A minibinder for an ArsR/SmtB family transcription factor

How can a small helical protein cover an oily surface while accommodating the charges around it? That was the problem posed by this site on an ArsR/SmtB family transcription factor from Photobacterium, where nonpolar side chains lay among lysine, arginine and acidic residues.

The target sequence was: MNTEQATTLFDSLSSGVRLDAWRLLVKAGFEGKVAGEMAREMDIAPNALSFHLKAMLHAGLVSVEQQGRFQRYRANIPVMMDLIAYLTENCCAGETDTECHPDKLSACCPDNRSKRN

The starting binder, 94 residues long, was: SKFLIILIIILDLIEALEKSNSEKYKKERLSIMKSIAEIGIKLAPKDERGKRLKKKLIEAKKKKDFEGMAKQAKLLFAYEAALYIKKIKKKKNQ

Here is the predicted structure of the unmutated complex.
Amino acid sequence: MNTEQATTLFDSLSSGVRLDAWRLLVKAGFEGKVAGEMAREMDIAPNALSFHLKAMLHAGLVSVEQQGRFQRYRANIPVMMDLIAYLTENCCAGETDTECHPDKLSACCPDNRSKRN
Amino acid sequence: SKFLIILIIILDLIEALEKSNSEKYKKERLSIMKSIAEIGIKLAPKDERGKRLKKKLIEAKKKKDFEGMAKQAKLLFAYEAALYIKKIKKKKNQ
Repeated sequence: MNTEQATTLFDSLSSGVRLDAWRLLVKAGFEGKVAGEMAREMDIAPNALSFHLKAMLHAGLVSVEQQGRFQRYRANIPVMMDLIAYLTENCCAGETDTECHPDKLSACCPDNRSKRN
Repeated sequence: SKFLIILIIILDLIEALEKSNSEKYKKERLSIMKSIAEIGIKLAPKDERGKRLKKKLIEAKKKKDFEGMAKQAKLLFAYEAALYIKKIKKKKNQ
């Protein structure tokens, strides 16, 4: 995973609706959830949710499986793990080296600045 | 905060993996949990509590102990989140 791929994924999650939908799918695990069920749980119009789910599908955050008349969405767990690995790879977890970038992912290194305290 | 969101998502995933007992996903489930454990080991706080949690997580990973990894990873990431929230509150008061 590179910076452009990571930026695309983060941009997709910049919507409150998309972040809530994605968390719901992560919590559903491997089984995922049917789009209609998600809309009801989120208390959102099905067409509004469908718009966001299609955007997330295009970004690669989710997958969709047709189950008869229903569409089942799943969080793309491999993509999520790649994103997390990318973010943590660029974060120094309290090591002495200086490859950790405070301006970019300083939040991923909570002890980076406290090293001097 | 993006870091706090990442921690919350990891915690959500651990709990979802614990609920997923299907034989269909058994190998994927263990593989993903091992990857989560590796991230936790890498990000472990350097204080005494962080070192203790890191050590227990390493031991569970070596044993391929899914339940042990899930337990120790949850404790470690929750502790990480608590430290981060405390740090944010300090910045806000400046």

Nothing was measured in a lab: all structures were computed, and each effect was judged from the predicted interface.

The binder engaged the site mainly through its first two helices. Each variant was built on, and compared with, the best design so far, which I will call the reference. Mutations always refer to the binder.

For the D12Y variant, predicted binding strength fell sharply. In helix 1, D12 had formed a salt bridge with target R23 and rested against K27. Tyrosine gave no reliable pose, probably because a bulky neutral ring could not replace a small carboxylate beside two basic residues.

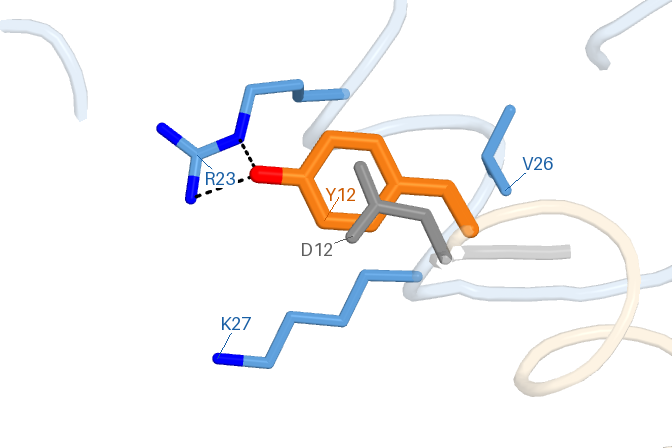
D12Y near target R23, V26 and K27, with the old side chain gray, the new one orange and target residues blue. In every panel, a dashed line is a polar contact in that particular model; some don't hold up in repeat predictions, and the text doesn't count them.

With E80V, computed affinity stayed about level with the reference. E80, in helix 4, had no persistent target contact, and valine only grazed target L105 as the pose shifted. Apparently little was gained or lost.

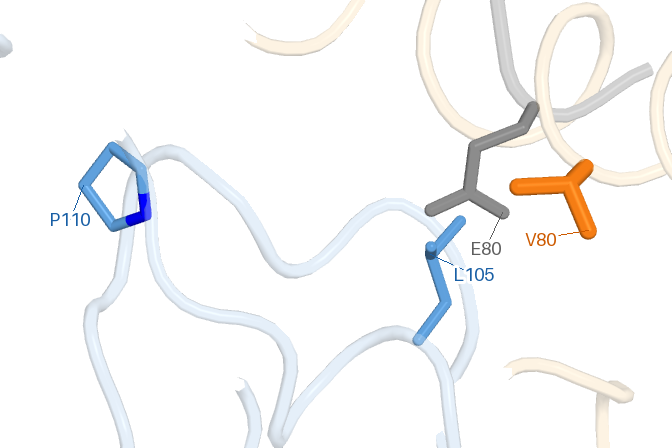
E80V with target L105 and P110.

The I9L substitution was also predicted to be roughly neutral. I9, in helix 1, had packed against target W22 and M80. Leucine kept only W22 in a shifted pose, suggesting some tolerance for a similarly sized hydrocarbon.

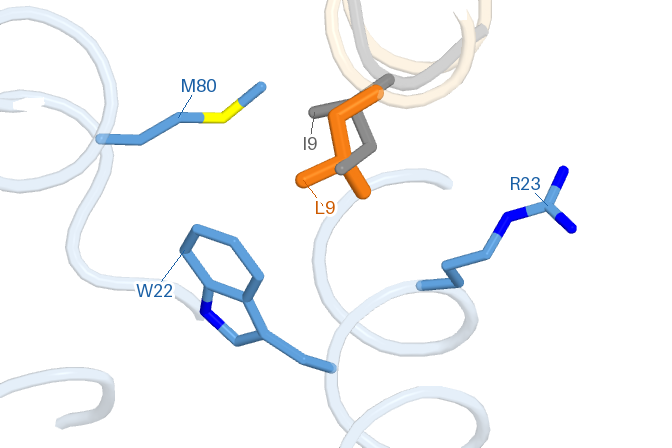
I9L with target W22, R23 and M80.

I6L/I9R/S20G seemed to hurt modelled binding badly. I6 had covered target I84 and L87, I9 had met W22 and M80, and the loop residue S20 had touched F30. No dependable pose emerged. Arginine in a nonpolar spot near target R23 was a plausible culprit, but its effect was not isolated.

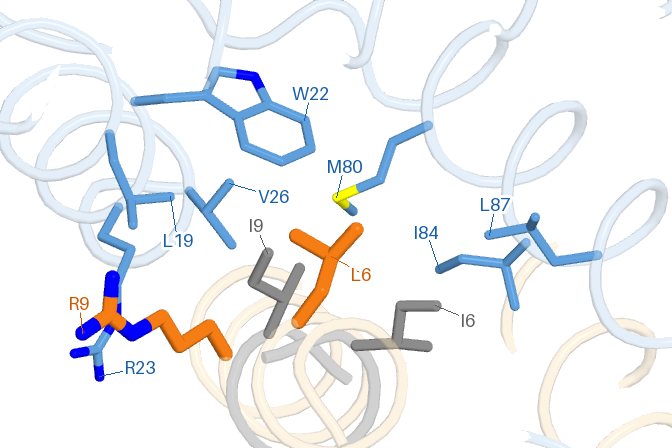
I9R and I6L laid onto the earlier pose, with target L19, W22, R23, V26, M80, I84 and L87.

For F3M/A16F/K86A, the prediction was much worse. In helix 1, M3 gained target P102 and L105, while F16 traded alanine's contact with K27 for V26, G29, F30 and I77. Position 86, in helix 4, stayed uninvolved. The pose moved, and binder D12, L13 and L17 lost target K27, M80 and F30, respectively. The ring may have displaced the helix, though no single mutation could be blamed.

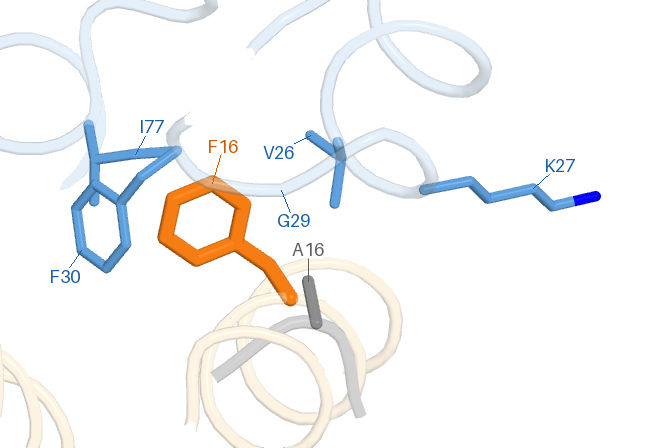
A16F with target V26, K27, G29, F30 and I77.

The Y25A variant showed reduced predicted binding. This loop tyrosine had lain against target F30. Alanine still touched it, but the pose shifted, and a methyl group presumably covered the ring less well.

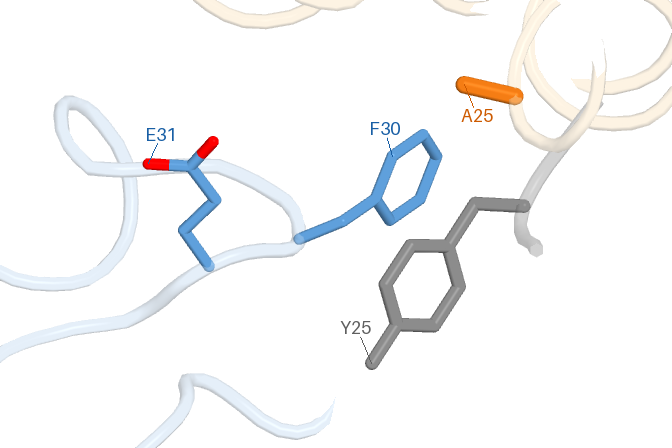
Y25A with target F30 and E31.

For R29P, the expected strength of binding dropped. R29, in helix 2, had only brushed target F30, and proline made no lasting contact. As the pose changed, binder L17 lost target F30, L13 lost M80, and A16 moved from K27 to V26. Proline lacks a backbone amide hydrogen and may have distorted the helix.

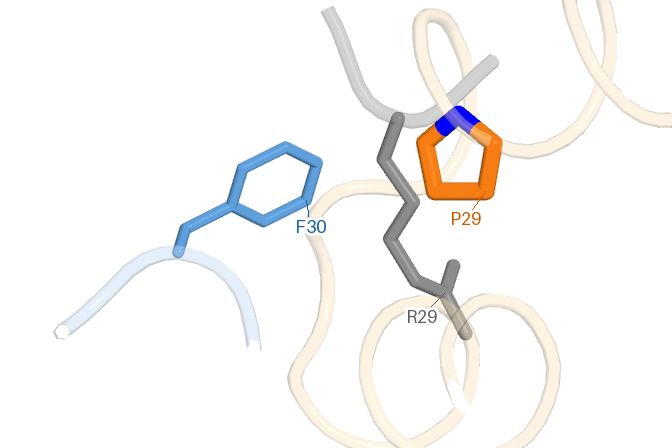
R29P with target F30.

Y84F brought no real departure from the reference in computed affinity. Neither ring held a stable target contact from this helix 4 position, so the hydroxyl appeared dispensable here, although binder I6 lost target L87.

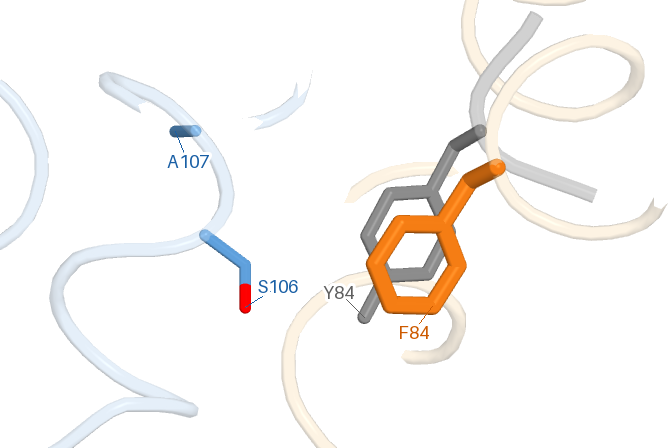
Y84F with target S106 and A107.

The P45S substitution was essentially neutral for predicted affinity. Neither proline nor serine engaged the target consistently from this loop, which probably explained the tolerance.

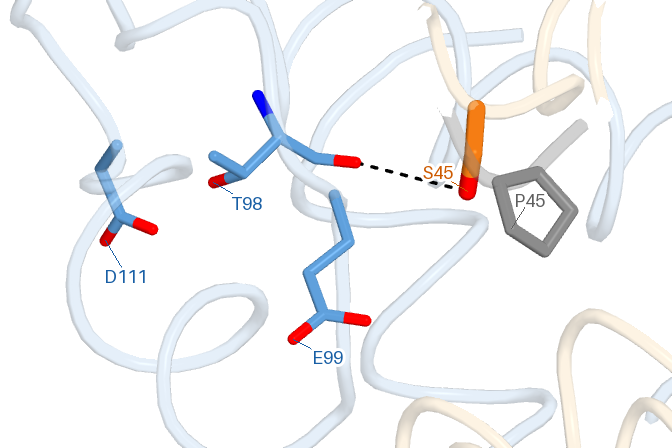
P45S with target T98, E99 and D111.

I39V seemed not to matter for modelled binding. Valine, one carbon smaller, preserved this helix 2 position's contact with target I84, and that was apparently enough.

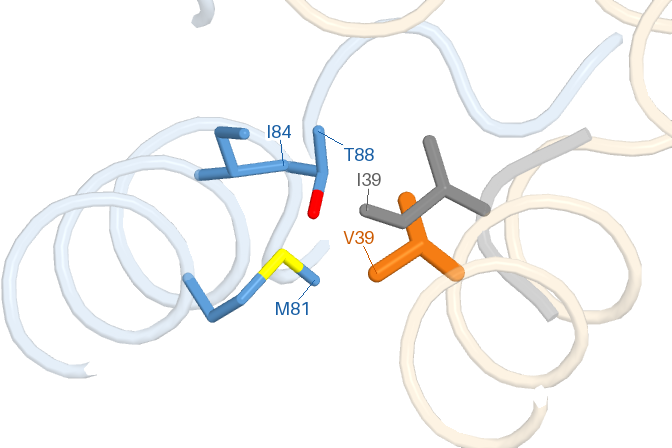
I39V with target M81, I84 and T88.

For I32D, the computed verdict was worse. From helix 2, isoleucine had nestled against target F30, I77 and M81, whereas aspartate hardly reached them. New contacts elsewhere did not compensate, likely because a carboxylate is costly to strip of water and offers little to nonpolar neighbors.

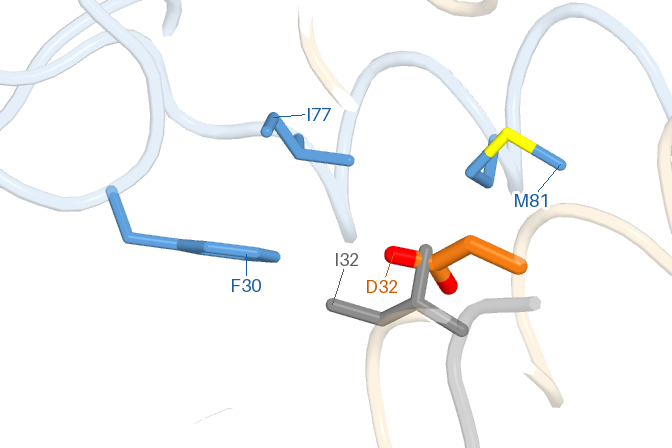
I32D with target F30, I77 and M81.

The L13I variant showed greatly improved predicted binding and became the reference. In helix 1, leucine had touched target V26, I77 and M80; isoleucine kept only I77. Binder A16 moved from target K27 to V26, while D12 lost K27 and I6 lost L87. These contacts did not explain the gain. Branching closer to the backbone may have seated the helix better.

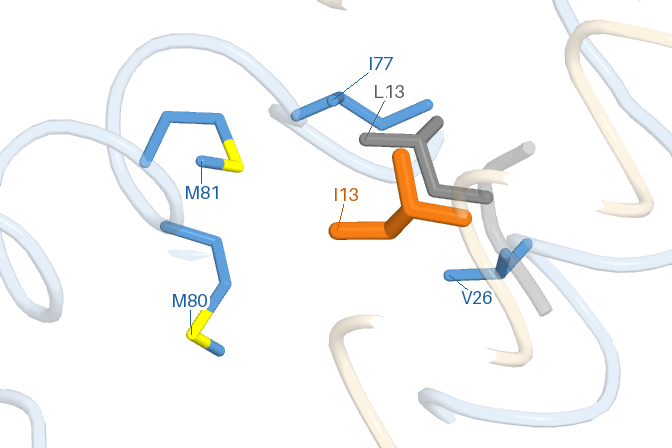
L13I with target V26, I77, M80 and M81.

For K2M, made on this new reference, predicted binding weakened. At the start of helix 1, methionine kept lysine's contact with target F10 and added L87, but binder I6 lost F10. That loss may have mattered, as may removing a positive charge near target D11.

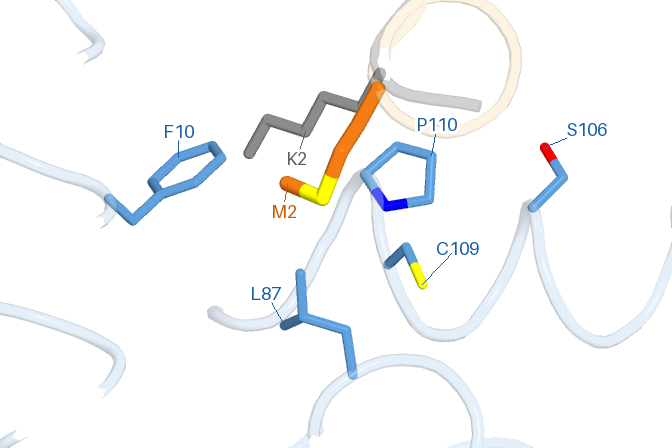
K2M with target F10, L87, S106, C109 and P110.

I9V/K24Y/I32A produced a steep decline in computed affinity. V9 still met target W22 and M80, and loop position 24 remained unengaged. A32, however, gave up target F30 and I77 and only skimmed M81. Together with I32D, this suggested a need for nonpolar bulk there, though the other mutations could have contributed.

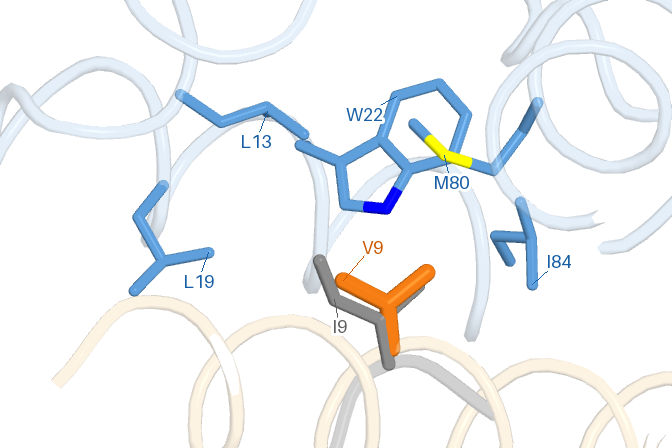
I9V with target L13, L19, W22, M80 and I84.

The F3M/I9L/Y84E substitutions greatly reduced predicted affinity. In this reference, F3 lay against target P102 and L105, I9 met W22 and M80, and Y84 had no regular partner. The variant had no trustworthy pose. Since I9L alone had been tolerated in the starting design, suspicion fell on losing one or both aromatic rings, or on the added charge.

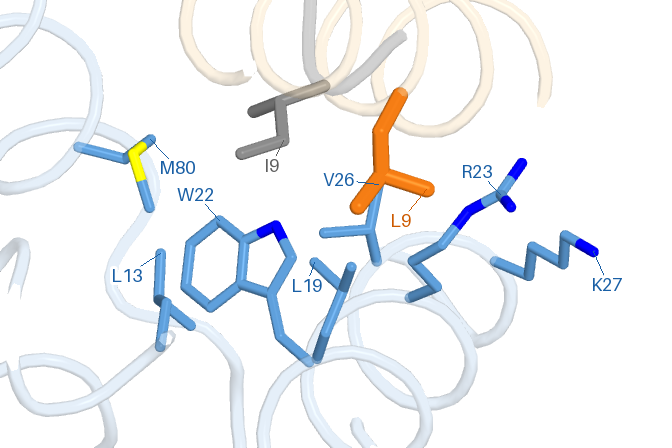
I9L laid onto the earlier pose, with target L13, L19, W22, R23, V26, K27 and M80.

A16L/K19R/K87R seemed to help modelled binding, and this variant became the reference. L16 extended alanine's contact with target V26 to G29 and F30. Further along helix 1, R19 hydrogen-bonded to the backbone of target V26 and K27, where lysine had held no contact. In helix 4, R87 exchanged lysine's salt bridge with target D103 for packing against H101 and P102. Binder K24 also paired with target E31, and I32 regained M81. Fuller packing and new polar bonds plausibly helped, but the credit could not be divided.

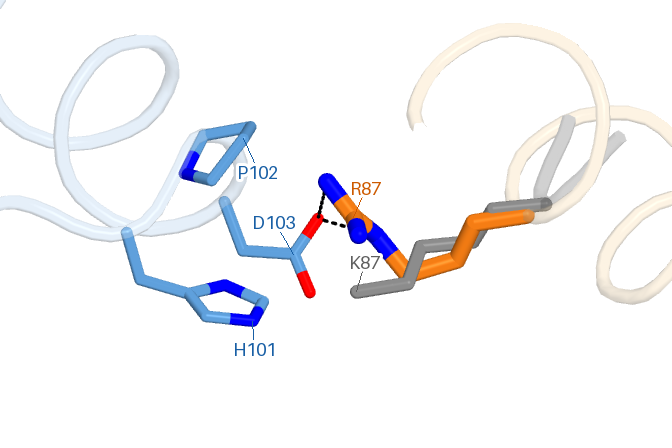
K87R with target H101, P102 and D103.

The best design overall thus carried L13I/A16L/K19R/K87R. It was predicted to be far better than the start, with a confidently modelled interface.

Its sequence was: SKFLIILIIILDIIELLERSNSEKYKKERLSIMKSIAEIGIKLAPKDERGKRLKKKLIEAKKKKDFEGMAKQAKLLFAYEAALYIKRIKKKKNQ

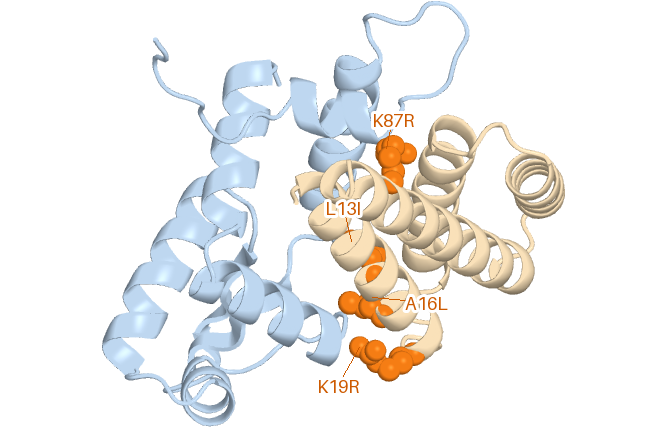
The final complex, with the target pale blue, the binder pale orange and side chains differing from the start as orange spheres.

So what did this target want? The predictions favored a nonpolar core from helices 1 and 2: isoleucine at binder position 13 against target I77, a substantial hydrophobic side chain at 32 against F30, I77 and M81, and the ring of Y25 over F30. Aliphatic residues at 6, 9 and 39 covered the area around target M80 and I84, with leucine tolerated at 9 and valine at 39.

Around that core, the predictions favored keeping binder D12 opposite target R23 and K2 beside F10 and D11. Binder L16, R19 and R87 were supported only as a set. They argued against tyrosine at 12, methionine at 2, alanine at 25, proline at 29 and aspartate at 32, and less directly against arginine at 9, phenylalanine at 16 and alanine at 32. Extra contacts alone were no guarantee of stronger predicted binding.